Client: What is the target?

Consultant: Ferrous iron transport protein A from Aliiglaciecola, possibly just one domain of it.

Client: And the site?

Consultant: An exposed strand edge beside a largely hydrophobic patch, flanked by helices and charged side chains.

Client: The target sequence is MLHDTVWELPTKKVAEIVGLQSGLSDAMSNRLKEMGFCGGESIRCIKQCPFNGPKVVELGGAILSIDKEIAQNIKIKM

The starting minibinder, our first reference, is GPKEKYYVISGIVKKKGKWIQRVELTTDEKVLDELSKPFKNSLEQIKIVDSEKEAKKLYKKYKKQAEEFNKQ

Modelled complex:
């Protein structure tokens, strides 16, 4: 439970995804994996929007915007 | 030739406690500005491709995935 998540990923930093939180439904977990949120994948924070806005990231050649609720479910190691 | 870019967008939003996925295909680059706006989707993915054929292929694939996701 003490893993950093995508929400904690600082702007312009890269991290490695280690997995997803176990509390996600199977449907959401599978969809996130299909979008590239898989262990071993690199994720880079492009920016953190102000006022706890979404985190904009690059993953697998795609650009994503992720709110806090979802980002806290994606475990990383820096 | 013109540098036509295609944007295939997959967005996930929570409505009344349920996750809903929507998929769009457009050439309007202004969709990139929406990534910084915190109010529309909990998750938004944009795939950028240079080929209309590939864009339509991705769109159809993601539409089928969204339909299956939304049945849950």
């Amino acid at each position: 439970m003490l893993h950093d998540t995508v929400w904690e990923l600082p702007t312009k930093k890269v991290a490695e995804i280690v997995g997803l939180q176990s509390g996600l439904s199977d449907a959401m977990s599978n969809r996130l994996k299909e979008m590239g949120f898989c262990g071993g994948e690199s994720i880079r924070c492009i920016k953190q929007c102000p006022f706890n806005g979404p985190k904009v990231v690059e993953l697998g050649g795609a650009i994503l915007s992720i709110d806090k609720e979802i980002a806290q479910n994606i475990k990383i190691k820096m | 030739g013109p540098k036509e870019k295609y944007y295939v967008i997959s967005g996930i939003v929570k409505k009344k406690g349920k996750w809903i996925q929507r998929v769009e295909l457009t050439t309007d680059e202004k969709v990139l500005d929406e990534l910084s706006k915190p109010f529309k989707n909990s998750l938004e993915q944009i795939k950028i491709v240079d080929s209309e054929k590939e864009a339509k292929k991705l769109y159809k694939k993601y539409k089928k995935q969204a339909e299956e996701f939304n049945k849950q």

Consultant: None of these binders has been made or tested, so all structures and binding effects are predictions.

Client: What do p.Leu35Met and p.Glu44Asp do together?

Consultant: Predicted affinity decreases sharply. In the binder's first helix, Met35 keeps leucine's contacts with target Ile63 and Ser65 and adds Leu64. In its third strand, Asp44 keeps the backbone hydrogen bond to Ser65. These contacts don't explain the drop, though aspartate generally suits strands poorly.

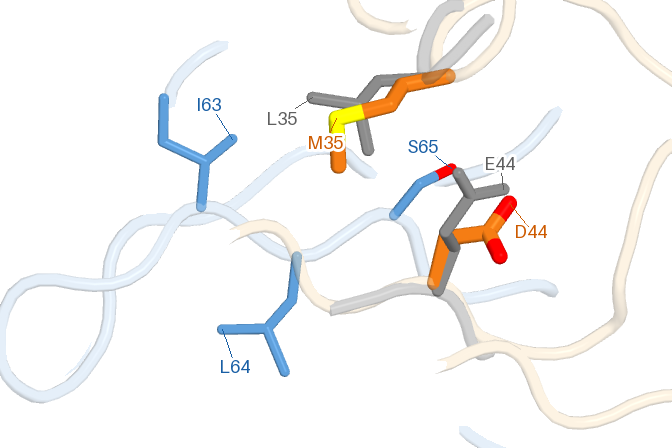
Swaps p.Leu35Met and p.Glu44Asp by target Ile63, Leu64 and Ser65, with old side chains gray, new ones orange and target residues blue. The close-ups each come from a single predicted structure, whose polar contacts are dashed; the text counts only contacts that most of the models share.

Client: And p.Glu44Leu alone?

Consultant: It is expected to be a much stronger binder and becomes the reference. The backbone bond to target Ser65 is unchanged, while binder Leu35 gains contact with Leu64 and binder Gln45 loses a hydrogen bond to target Met35. Leucine may steady the pairing strand better than glutamate or aspartate, but the contacts alone don't show why.

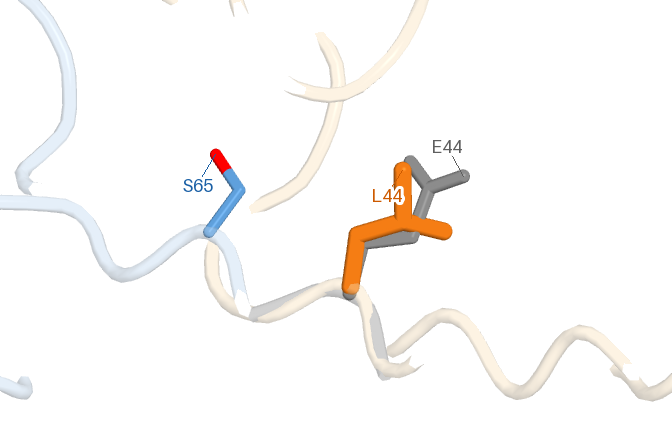
Swap p.Glu44Leu beside target Ser65.

Client: What about p.Leu35Pro, p.Phe69Asn and p.Gln72Thr?

Consultant: That is a large predicted loss. Leu35 lies against the target's strand, Phe69 in the second helix covers target Ala27, Met28 and Arg31, and terminal Gln72 meets Ala27. The variant cannot be placed reliably, so its contacts are unknown. Proline lacks a backbone NH and asparagine is polar, so either could be responsible.

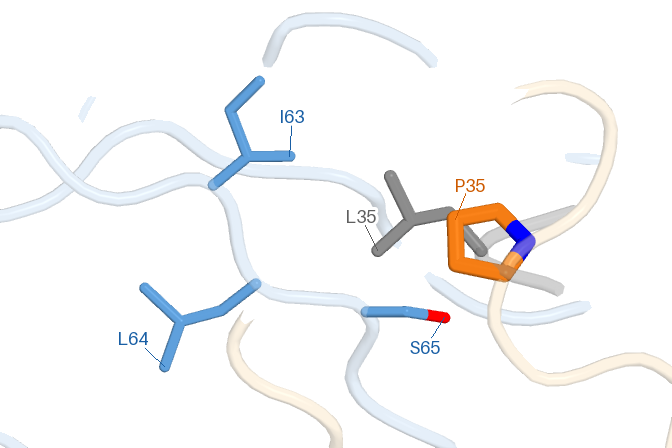
Swap p.Leu35Pro with target Ile63, Leu64 and Ser65.

Client: How do p.Ser36Asp and p.Gln45Met fare?

Consultant: The calculation disfavors them. In the first helix, Asp36 turns serine's hydrogen bond with target Lys47 into a salt bridge and touches Cys49. On the pairing strand, Met45 keeps target Ala62 and Leu64 and adds Met35. Both look helpful, so the contacts leave this unexplained.

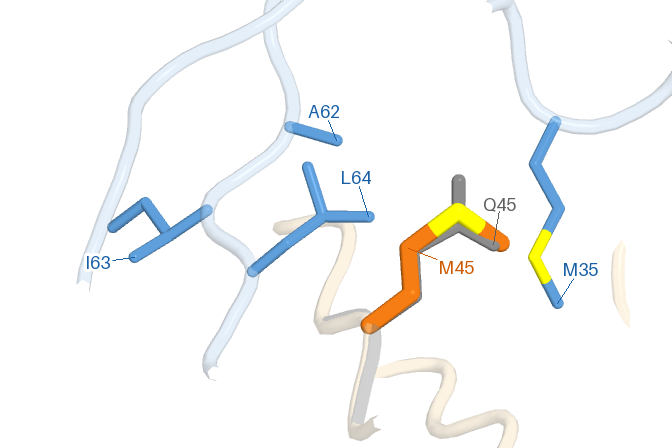
Swap p.Gln45Met among target Met35, Ala62, Ile63 and Leu64.

Client: And p.Leu35Ile, p.Phe69Val and p.Gln72Leu?

Consultant: This variant is predicted to bind far more weakly. Ile35 trades target Ile63 and Leu64 for Val56, the smaller Val69 misses target Met28, and Leu72 only grazes Ala27. All are hydrophobic, which suggests that shape and reach matter too.

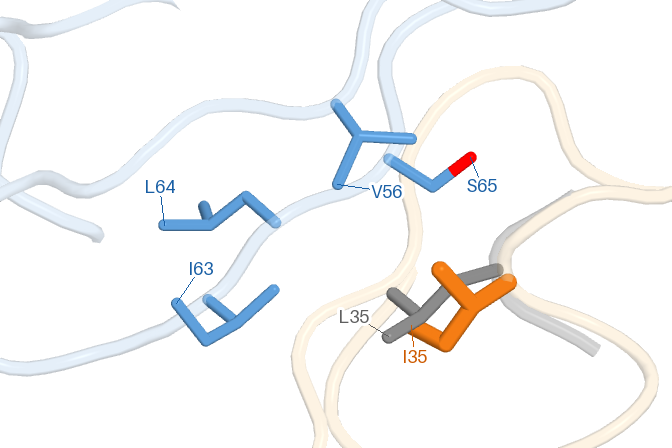
Swap p.Leu35Ile near target Val56, Ile63, Leu64 and Ser65.

Client: What comes of p.Gln21Glu, p.Leu43Ile and p.Lys47Asn?

Consultant: Predicted affinity increases, and all three enter the reference. In the second strand, Glu21 replaces a hydrogen bond to target Arg31 with a salt bridge. On the pairing strand, Ile43 keeps target Met35 and Ile66 and adds Phe37 and Leu64, while Asn47 largely withdraws from Ala62. Charge pairing and fuller hydrophobic contact are both plausible causes.

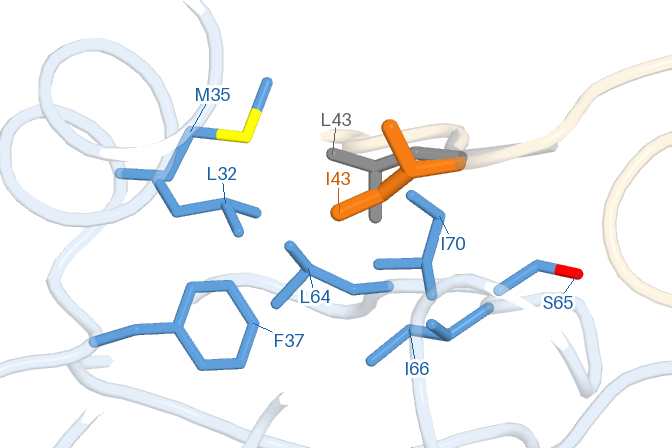
Swap p.Leu43Ile amid target Met35, Phe37, Leu64 and Ile66.

Client: What about p.Glu21Arg with p.Leu35Pro?

Consultant: It is expected to be a much weaker binder. Arg21 puts a positive charge beside target Arg31 in place of the salt bridge. Pro35 loses target Ile63, Leu64 and the backbone bond to Ser65, and touches Pro54 instead. The binder shifts, and its Lys14 loses a salt bridge to target Glu69. Repulsion and a disturbed helix may both contribute.

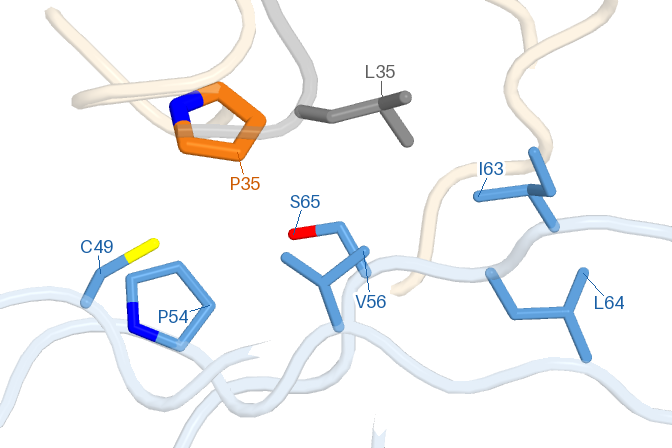
Swap p.Leu35Pro near target Pro54, Ile63, Leu64 and Ser65.

Client: And p.Leu35Phe, p.Lys37Glu and p.Pro38Gln?

Consultant: The calculation strongly disfavors them. Phe35 holds none of leucine's contacts, loop residues 37 and 38 lose their faint touch on target Pro54, and binder Ser36 releases target Lys47. The ring may be too bulky, or the altered loop may pull this region away.

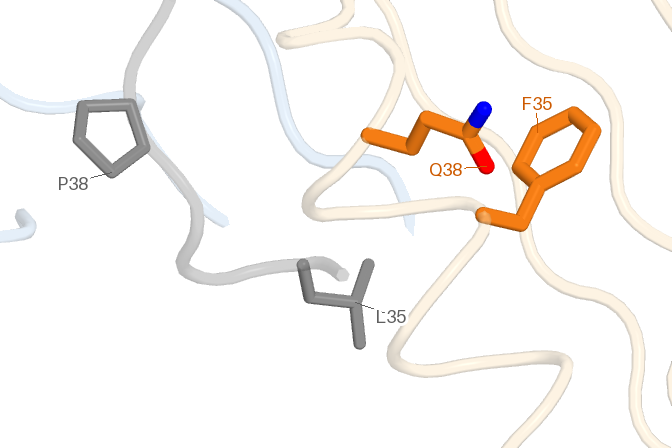
Swaps p.Leu35Phe and p.Pro38Gln, with the old binder laid onto the new pose and no target residue close enough to draw.

Client: What do p.Trp19Phe and p.Tyr62Leu do?

Consultant: They bring a predicted gain, and both join the reference. In the second strand, Phe19 keeps tryptophan's contacts with target Met28 and Ile70 but leaves Glu69. In the second helix, Leu62 brushes target Arg31, where tyrosine has no lasting contact. The smaller ring may suit the hydrophobic patch, or Leu62 may help the binder's fold.

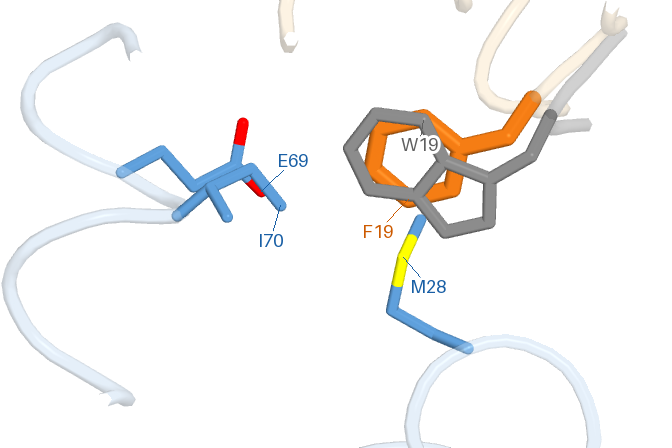
Swap p.Trp19Phe by target Met28, Glu69 and Ile70.

Client: How about p.Ser42Asn and p.Gln72Asp?

Consultant: Predicted affinity is essentially unchanged, so the reference stays. On the pairing strand, Asn42 retains serine's backbone bond to target Asp67 and adds hydrogen bonds to Asp67 and Glu69, while Asp72 loosens from Ala27. The new bonds may merely replace bonds to water.

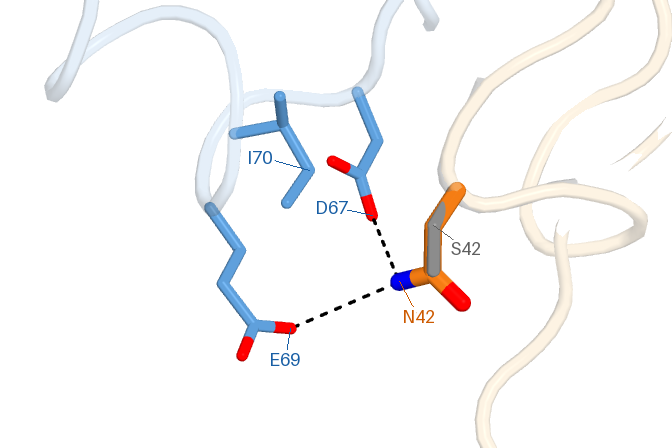
Swap p.Ser42Asn near target Asp67, Glu69 and Ile70.

Client: And p.Glu21Ala with p.Ile46Met?

Consultant: The predicted loss is large. Ala21 cannot form the salt bridge to target Arg31, and binder Gln65 loses its hold on that arginine too. Met46 keeps the backbone bond to target Ile63. The missing charge is a likely cause, though methionine may also support the strand less well than isoleucine.

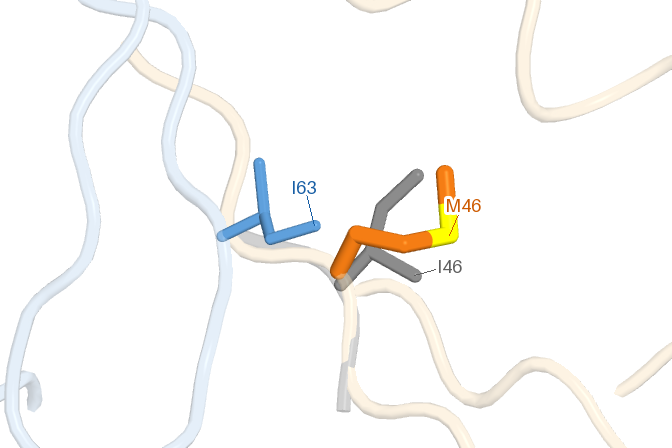
Swap p.Ile46Met beside target Ile63.

Client: What does p.Lys37Asn do alone?

Consultant: It is predicted to bind more weakly. Lysine only skims target Pro54 and asparagine makes no lasting contact, yet binder Leu35 loses Ile63, Leu64 and its backbone bond to Ser65. This loop residue seems to matter indirectly, by positioning the neighboring helix.

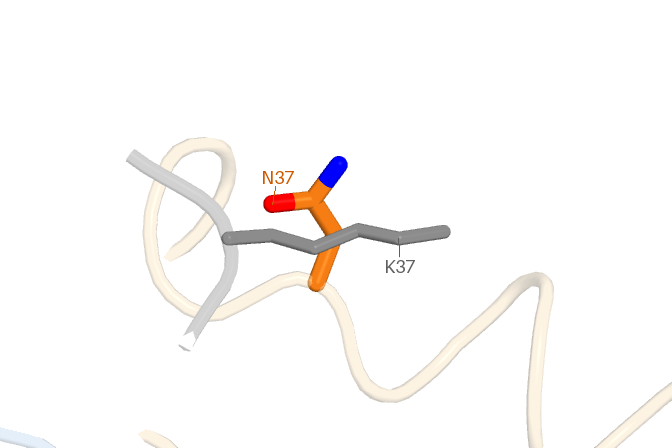
Swap p.Lys37Asn, with no target residue close enough to draw.

Client: What about p.Ser10Ala and p.Ile43Leu?

Consultant: The calculation has no real preference, and neither is kept. In the first strand, Ala10 is as marginal to target Arg31 and Met35 as serine. Leu43 keeps target Met35 but loses Phe37, Leu64 and Ile66. That hints that isoleucine's extra contacts are not the main source of the earlier predicted gain, unless Ala10 compensates.

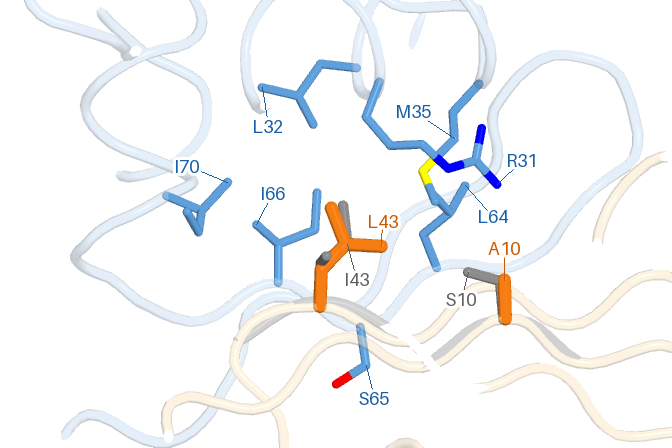
Swaps p.Ile43Leu and p.Ser10Ala near target Arg31, Met35, Leu64 and Ile66.

Client: And p.Gln45Phe with p.Ile46Thr?

Consultant: Predicted affinity decreases steeply. Phe45 adds target Met35 to Ala62 and Leu64, and Thr46 keeps the backbone bond to Ile63. However, binder Leu35 loses Ile63, Leu64 and its bond to Ser65. Either the ring or the more polar threonine could be changing how the binder sits.

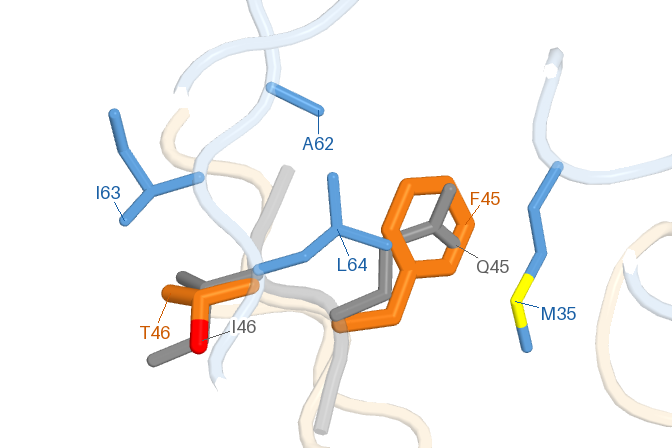
Swaps p.Gln45Phe and p.Ile46Thr by target Met35, Ala62, Ile63 and Leu64.

Client: How does p.Ser36Asp fare by itself?

Consultant: It is expected to bind about as well as the reference, which stands. The hydrogen bond to target Lys47 again becomes a salt bridge, with added Cys49 contact. This points to Met45 as the problem in the earlier pair, although the reference has changed since.

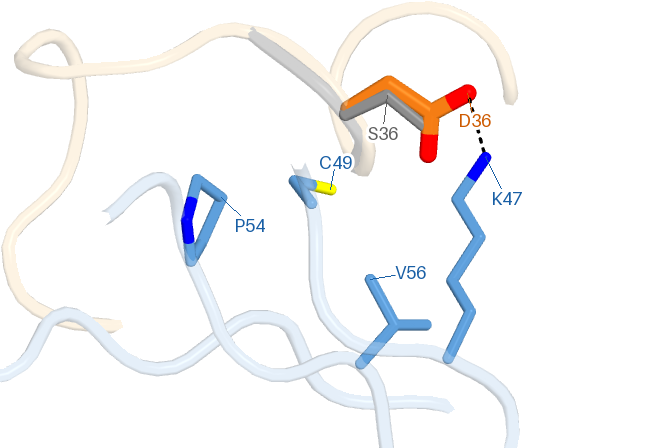
Swap p.Ser36Asp near target Lys47, Cys49, Pro54 and Val56.

Client: And p.Ser36Gly with p.Gln72Asp?

Consultant: There is no clear predicted gain or loss, so neither carries forward. Gly36 gives up target Lys47 and takes over the backbone bond to Ser65 from binder Leu35. Asp72 leaves target Ala27. Both original side-chain contacts appear dispensable.

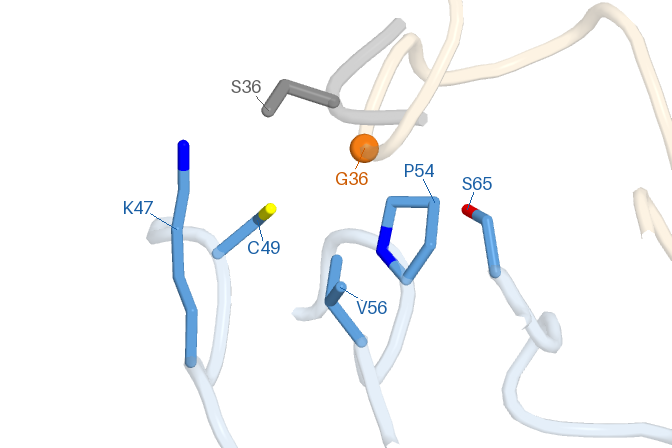
Swap p.Ser36Gly near target Lys47 and Ser65.

Client: What about p.Glu21Asp, p.Lys37Met and p.Gln65Tyr?

Consultant: Predicted affinity holds level, and the reference remains. Asp21 preserves the salt bridge to target Arg31, and Met37 skims Pro54 as lysine does. In the second helix, Tyr65 rests against target Arg31 and Glu34 but lacks glutamine's hydrogen bond. Charge seems to matter more than length at position 21.

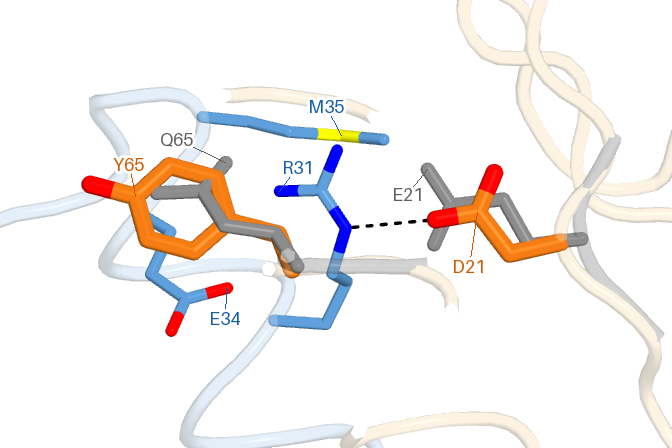
Swaps p.Gln65Tyr and p.Glu21Asp by target Arg31, Glu34 and Met35.

Client: Which design comes out best overall?

Consultant: The one carrying p.Trp19Phe, p.Gln21Glu, p.Leu43Ile, p.Glu44Leu, p.Lys47Asn and p.Tyr62Leu. It has a confidently modelled interface and is predicted to bind far more tightly than the start.

Its sequence is GPKEKYYVISGIVKKKGKFIERVELTTDEKVLDELSKPFKNSILQINIVDSEKEAKKLYKKLKKQAEEFNKQ

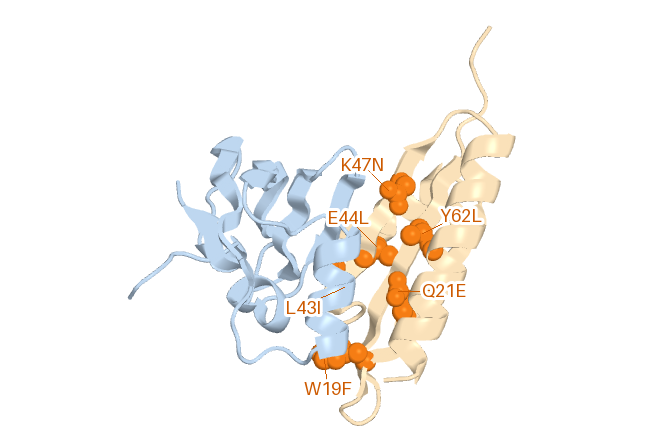
The final complex, with the target pale blue, the binder pale orange and side chains that differ from the start as orange spheres.

Client: So what does this target want from a binder?

Consultant: The predictions favor a strand whose backbone at 42, 44 and 46 pairs with target Asp67, Ser65 and Ile63. Leucine at 44 is the only swap with a predicted gain on its own. Around that strand, they favor an acid at 21 facing target Arg31, isoleucine or leucine at 43 against target Met35, and phenylalanines at 19 and 69 over target Met28. Binder Leu35 lies along the target's strand, and binder Lys14 pairs with target Glu69. Positions 36, 42 and 72 look tolerant.

The predictions disfavor asparagine at 37. They also disfavor every variant that replaces Leu35, Gln45, Ile46 or Phe69, or removes the acid from 21, though those swaps all come with others. Avoid adding bulk or hydrogen bonds just to make more contacts, since the calculation seems to care more about a well-seated strand and helix and a matching charge for Arg31.